Substitutions in a minibinder against a DinB family protein

The starting design was a 64-residue minibinder set against a DinB family protein from Croceimicrobium.

Target: MNRAEILDKLSAQHQDLMAYLSKLDDDQIHQQKEGKWSALQNMDHLLKSIQVVNPAVRKPGFLLRQAFGRPNREARSYEGLVQRYQERLQGAEAKAPKQYEAADSRQLNRQDVLKEYDQEVQRLLQYLGKVKEAKLDRTLLPHPLLGKLLMRELFYFMHYHTIHHWEAIKKSVA

Starting design: MRKLTKEDYEKARELFKEKYAEDGVDYSDYMNEDPEADRDDQDGNITILDAARFYYLVGVPDKE

Here is the predicted structure of the unmutated complex.
Amino acid sequence: MNRAEILDKLSAQHQDLMAYLSKLDDDQIHQQKEGKWSALQNMDHLLKSIQVVNPAVRKPGFLLRQAFGRPNREARSYEGLVQRYQERLQGAEAKAPKQYEAADSRQLNRQDVLKEYDQEVQRLLQYLGKVKEAKLDRTLLPHPLLGKLLMRELFYFMHYHTIHHWEAIKKSVA
Amino acid sequence: MRKLTKEDYEKARELFKEKYAEDGVDYSDYMNEDPEADRDDQDGNITILDAARFYYLVGVPDKE
Repeated sequence: MNRAEILDKLSAQHQDLMAYLSKLDDDQIHQQKEGKWSALQNMDHLLKSIQVVNPAVRKPGFLLRQAFGRPNREARSYEGLVQRYQERLQGAEAKAPKQYEAADSRQLNRQDVLKEYDQEVQRLLQYLGKVKEAKLDRTLLPHPLLGKLLMRELFYFMHYHTIHHWEAIKKSVA
Repeated sequence: MRKLTKEDYEKARELFKEKYAEDGVDYSDYMNEDPEADRDDQDGNITILDAARFYYLVGVPDKE
């Protein structure tokens, strides 16, 4: 996918997700099954992730190359990145089953989380609208599960990561 | 880029441990603690140096 196609996918996804969340009442958005996050806890996680991504992608390309090197491969396809993420995530869960407690969902403010998430996505889309196509293939950013991603792959990951957590949200409210 | 200290490395570990906990997965096997590990395999696990540089480069300044 080129820059414009990635921008269109992320924008359409964001509009659909916000519309979906707007229809959840307070009981639904905080509902939790045993050992699982609520819808709002999933959204707080997505918010914290994009809050780190926004300053990272805006760093000058030369600083990113100084810190993380230059790509020595081509970007994966969107589907190739998704497949790798699913494989790595499944392997990690098999080795170290989930034992961690999330913050209490009722301590999260729905309006603040969703407003801040919307602002961070708009900020990401604004940058993606002006970034040079070459930067997407000439810079690397580290990911704790996927290794060093080309910036193009990081934007693919942002799209699929939202899908992954949106599926969890749907299960939490079912 | 300034020289990273032992404190920078430890703070990077703590932030990545917190990130792993938020995902509900233990990523401890997905970070190479050798900061000088061979970096030709860009798909391989990130190093502690990569993690510390990411924290330093993109971390939020302490506003308090």

The binder's first helix laid Phe16 and Tyr20 against target Pro144. Its long central loop reached target Asn72, Arg73 and Arg88, and its second helix placed Phe54 among target Val52, Ala56, Phe68 and Pro142. All structures and binding changes were computed, and none was confirmed by measurement. Each design derived from the best so far, called the parent.

1. Asp40Thr was a large predicted regression from the parent. Binder Asp40, in the central loop, had hydrogen-bonded to target Asn72 through its backbone. Threonine could not be assessed because the variant had no reliable placement, but its branched side chain may have disfavored the loop's shape.

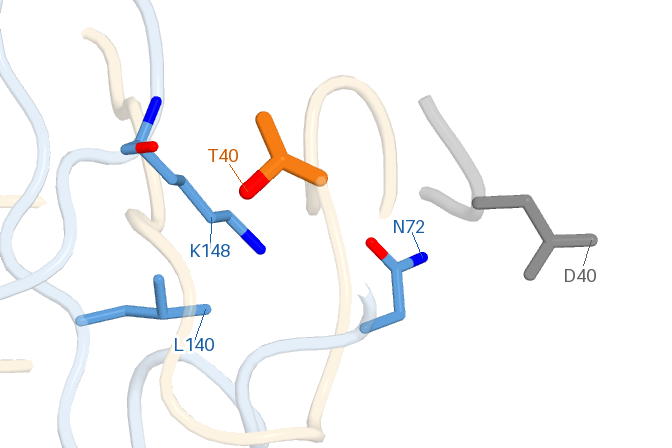
Asp40Thr overlaid on the parent's pose near target Asn72, Leu140 and Lys148, with the old side chain gray, the new orange and target residues blue. Throughout, dashed lines are the polar contacts of just the one model drawn; the text counts only contacts that most of the models share.

2. Logged Glu22Ile with Ile46Val: predicted affinity worsened. Binder position 22, in the first helix, still met target Trp37, and loop position 46 still met target Pro142, His143 and Gly147. Binder Tyr30, however, lost its packing against target Arg88 and Leu145. Neither substitution could be blamed alone.

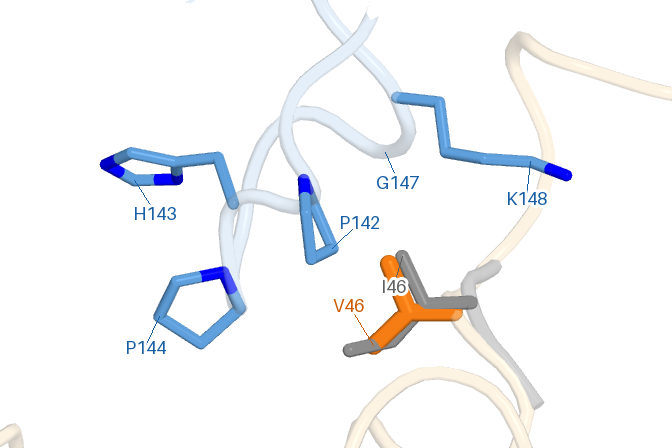
Ile46Val beside target Pro142, His143 and Gly147.

3. Glu22Gly with Asp23Glu was annotated as affinity-enhancing in the prediction. In the first helix, Gly22 largely released target Trp37. Where Asp23 had only grazed target His45, Glu23 hydrogen-bonded to target His45, Tyr85 and His161 and rested against Leu145. The extra methylene plausibly brought the carboxylate within reach of these polar side chains, although neither substitution was tested alone. Both were carried forward.

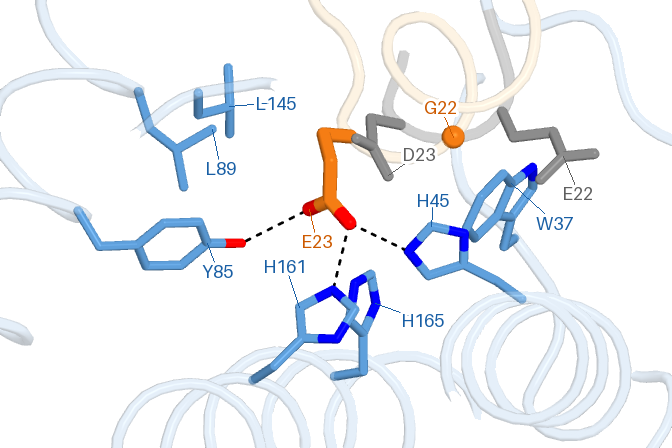
Asp23Glu and Glu22Gly with target Trp37, His45, Tyr85 and His161.

4. The Gly24Glu and Asp50His variant was expected to bind far less tightly than the parent. Binder Gly24, in the loop, had made no lasting contact, and Asp50, in the second helix, had only brushed target Phe68, Pro142 and Lys148. No dependable complex emerged. Losing glycine's flexibility or the acid near that lysine were possible causes.

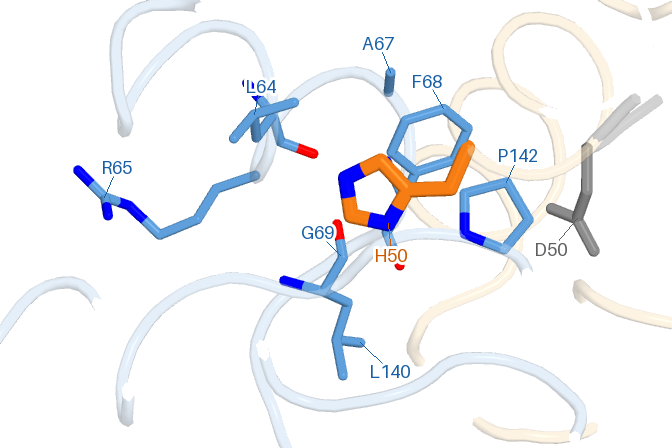
Asp50His overlaid on the parent's pose near target Phe68, Leu140 and Pro142.

5. The binder with Tyr20Phe and Ile46Asp was predicted to bind far less avidly. Its position on the target was uncertain. Phenylalanine lacked the hydroxyl available for Tyr20's bond to the backbone of target Pro144, while aspartate put a charge where Ile46 had nestled against target Pro142, His143 and Gly147. Either could have been costly.

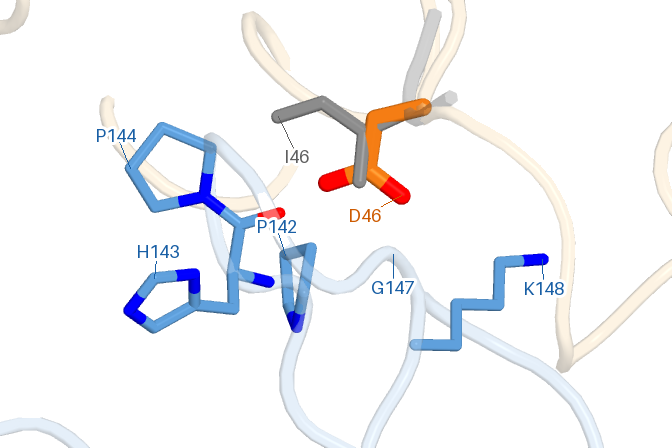
Ile46Asp beside target Pro142, His143 and Gly147.

6. With Tyr20Met, modelled binding suffered. Methionine kept the first helix against target Pro144 and Leu145 but gave up the hydrogen bond to the Pro144 backbone, and binder Glu23 and Val25 came off Leu145. Nonpolar contact alone apparently did not replace tyrosine's ring and hydroxyl.

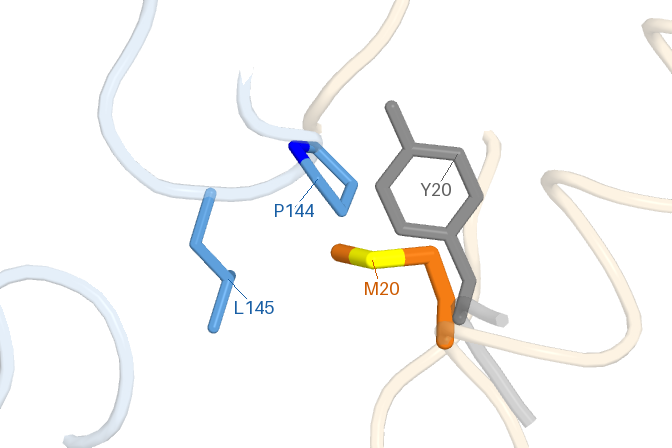
Tyr20Met with target Pro144 and Leu145.

7. Glu23Tyr with Gln42Leu was a large computed regression. Binder Tyr23 lay against target Val53, His143, Pro144 and Phe157, without glutamate's hydrogen bonds. In the loop, Leu42 kept the backbone pairing with target Lys148 but lost glutamine's bonds to the backbone of target Arg70 and Asn72. Both substitutions traded polar bonds for packing, and their effects could not be separated.

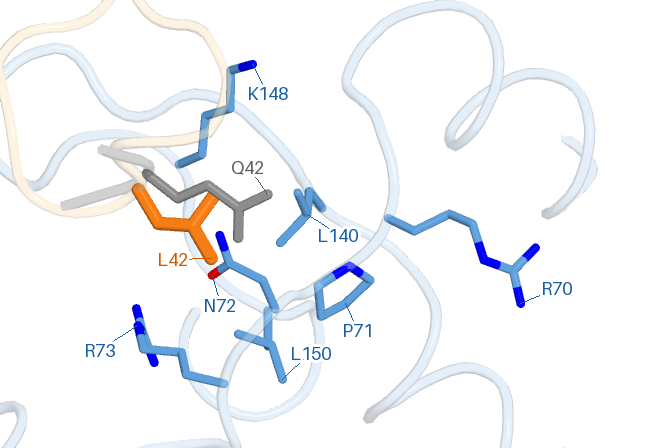
Gln42Leu among target Arg70, Asn72, Leu140 and Lys148.

8. Logged Pro61Met: predicted affinity was roughly maintained. Pro61, in the binder's tail, had touched target Val52, whereas methionine found no stable partner. That contact seemed dispensable, and the parent was kept.

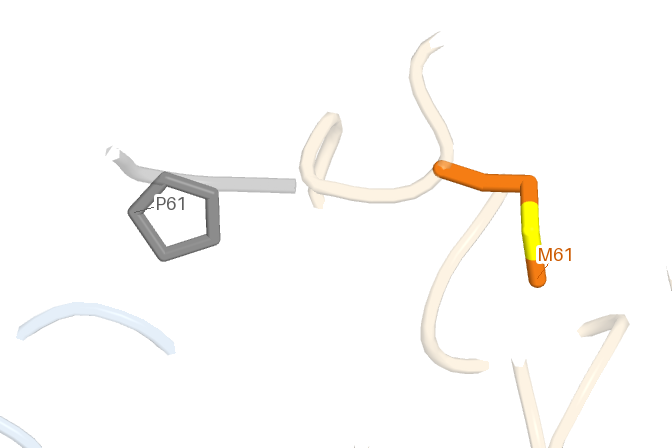
Pro61Met, with the parent overlaid on the new pose and no target residue near enough to draw.

9. Arg53Lys was annotated as affinity-reducing in the prediction. In the second helix, lysine preserved the charge, the bond to the backbone of target Ala67 and the packing against Ala67 and Phe68. These local contacts did not explain the decline, though farther away binder Tyr20 lost its bond to target Pro144.

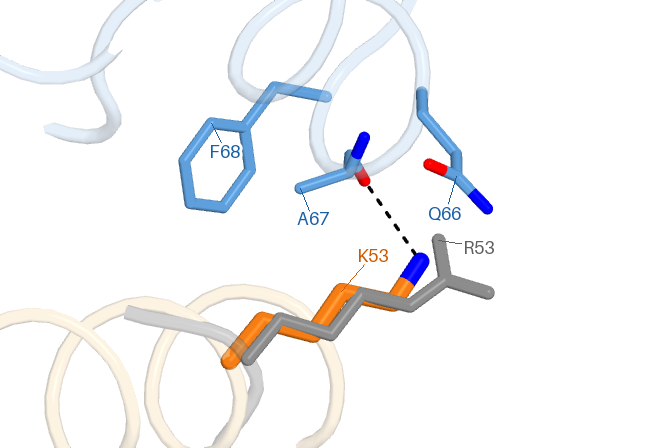
Arg53Lys beside target Gln66, Ala67 and Phe68.

10. The Glu23Lys and Tyr30Gln variant was expected to bind far less tightly. Binder Lys23 held no persistent contact, suggesting that a positive charge did not suit the histidine-lined site. In the loop, Gln30 touched target Pro144 in place of tyrosine's partners Arg88, Ala92 and Leu145. Both losses may have contributed.

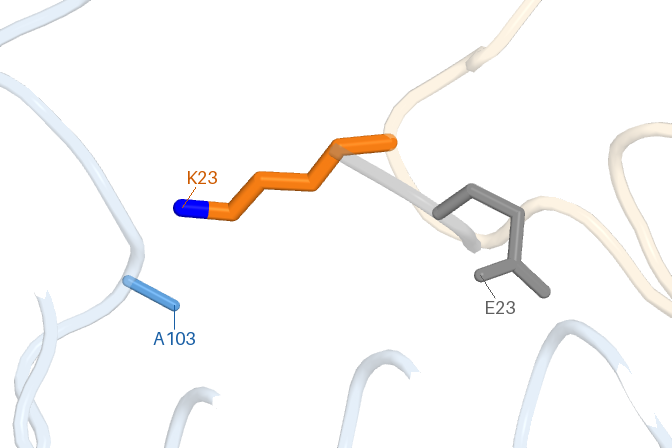
Glu23Lys near target Ala103, with the parent overlaid on the new pose.

11. The binder with Pro61Lys was predicted to bind about as avidly as the parent. Like methionine, lysine left target Val52 without settling elsewhere, again suggesting a tolerant tail position. It was not carried forward.

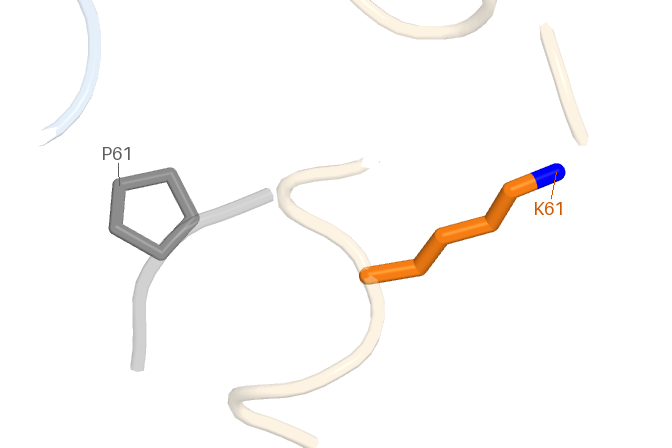
Pro61Lys, with the parent overlaid on the new pose and no target residue within drawing range.

12. With Arg53Glu, computed binding suffered. Glutamate still lay against target Phe68 but lost the packing and hydrogen bond at Ala67, consistent with a carboxylate's inability to donate to a backbone carbonyl. Binder Tyr20 also lost its bond to target Pro144.

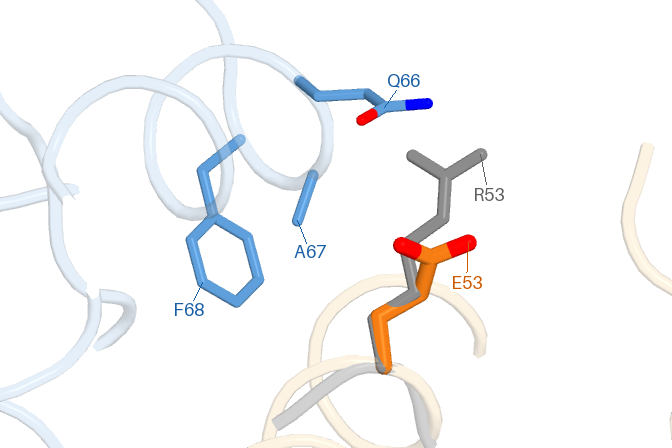
Arg53Glu beside target Gln66, Ala67 and Phe68.

13. Glu23His with Tyr30Glu was a large predicted regression. Binder His23 merely skimmed target Trp37 and His45, while Glu30 exchanged tyrosine's contacts for a salt bridge to target Lys95. That bridge, and new backbone bonds from the loop to target Lys98 and Tyr100, apparently did not make up for what was lost.

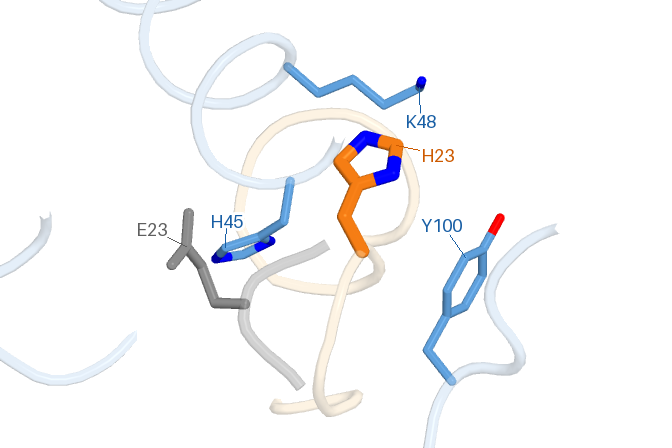
Glu23His near target His45, Lys48 and Tyr100, with the parent overlaid on the new pose.

14. Logged Glu23Tyr with Gly24Val: predicted affinity worsened sharply. The binder shifted, with Tyr23 lying on target Lys48, Ser49 and Val52, and Val24 just reaching target Gln99 and Tyr100. Tyrosine again failed to reproduce glutamate's hydrogen bonds, and valine may also have constrained the start of the loop.

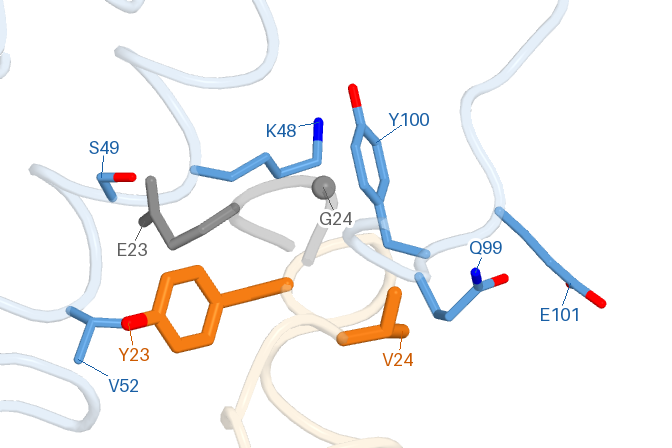
Glu23Tyr and Gly24Val near target Lys48, Ser49, Val52 and Tyr100, with the parent overlaid on the new pose.

15. Asp40Tyr with Asp43Glu was annotated as strongly affinity-reducing in the prediction. In the binder's loop, Tyr40 lost the backbone bond to target Asn72. Glu43 kept the salt bridges to target Arg73 and Arg76 and added another to Arg84, but no longer packed against Arg73. Since Asp40Thr had also fared badly, position 40 was the likelier cause.

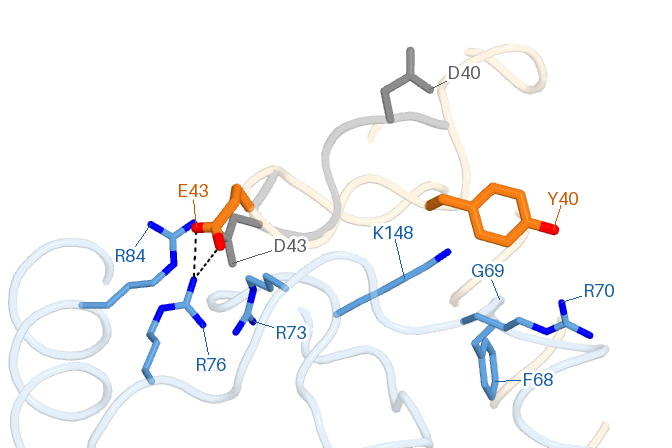
Asp43Glu and Asp40Tyr with target Arg70, Arg73, Arg76 and Arg84.

16. The Tyr20Phe and Lys63Glu variant was expected to bind less tightly. Binder Phe20 met target His143 and Pro144 but lost Leu145 and the hydrogen bond to the Pro144 backbone. Tail position 63 had no lasting contact before or after. The missing hydroxyl was the likelier cause, though the charge reversal could not be excluded.

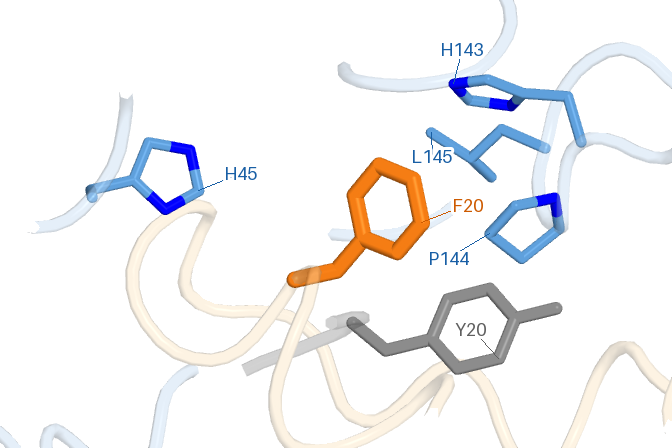
Tyr20Phe with target His143, Pro144 and Leu145.

17. The binder with Arg53Tyr was predicted to bind less avidly. The ring covered target Ala67 and Phe68 without arginine's hydrogen bond. As with lysine and glutamate here, binder Tyr20 lost its bond to target Pro144, suggesting that arginine helped seat the binder as a whole.

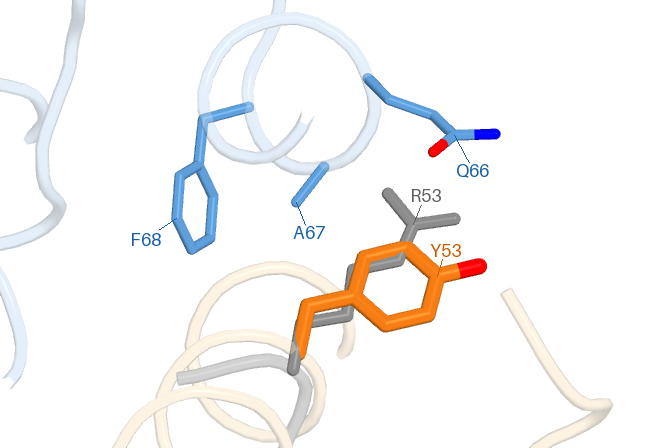
Arg53Tyr beside target Gln66, Ala67 and Phe68.

18. With Lys19Leu, modelled binding improved. Both side chains reached from the first helix to target Pro144, but leucine probably suited that nonpolar ring better by bringing no charge. Binder Glu18 gained packing against target Lys48, while binder Gln42 lost its packing against target Lys148. The substitution was kept.

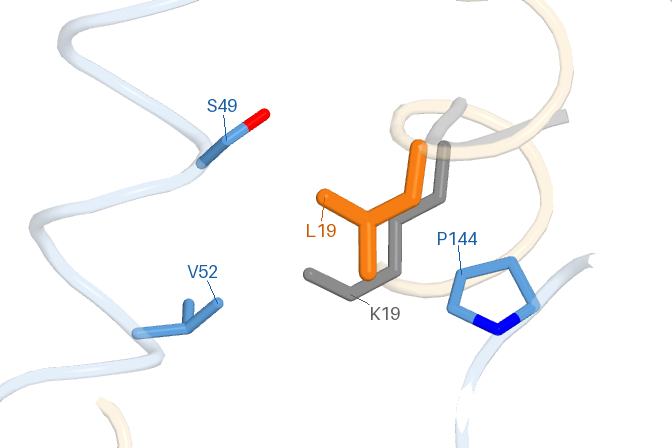
Lys19Leu with target Ser49, Val52 and Pro144.

Design 18, carrying Lys19Leu, Glu22Gly and Asp23Glu, was the best overall. It was predicted to bind far better than the starting design, with a confidently modelled interface.

Final design: MRKLTKEDYEKARELFKELYAGEGVDYSDYMNEDPEADRDDQDGNITILDAARFYYLVGVPDKE

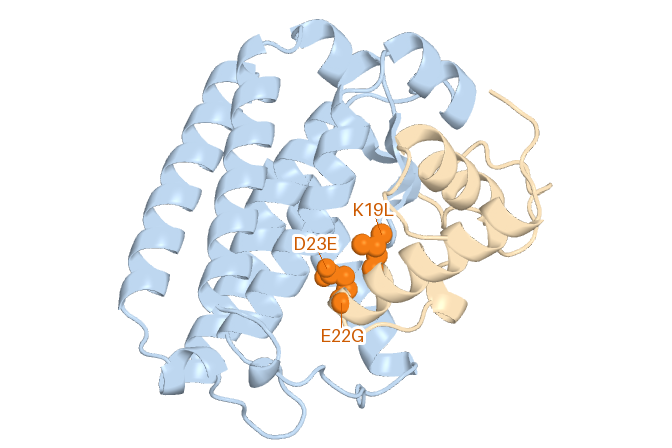
The final complex, with the target pale blue, the binder pale orange and side chains that differ from the start as orange spheres.

The predictions favored a binder that surrounded the target's Pro142 to Leu145 stretch with nonpolar and aromatic side chains: leucine at 19 and tyrosine at 20, supported by Phe16, Tyr30, Ile46 and Phe54, none of which was varied alone. Around that patch they favored polar groups of suitable reach: binder Glu23 for target His45, Tyr85 and His161, binder Asp40 and Gln42 beside target Asn72, binder Asp43 facing the target's arginines, and binder Arg53 at target Ala67. The evidence for positions 23, 42 and 43 came only from paired substitutions, with Glu23 arriving alongside Gly22. Tail position 61 tolerated change. The predictions disfavored replacing Tyr20, Asp40 or Arg53, and every design that removed Glu23 or Ile46. Even a conservative substitution or an added salt bridge was no guarantee of preserved predicted affinity.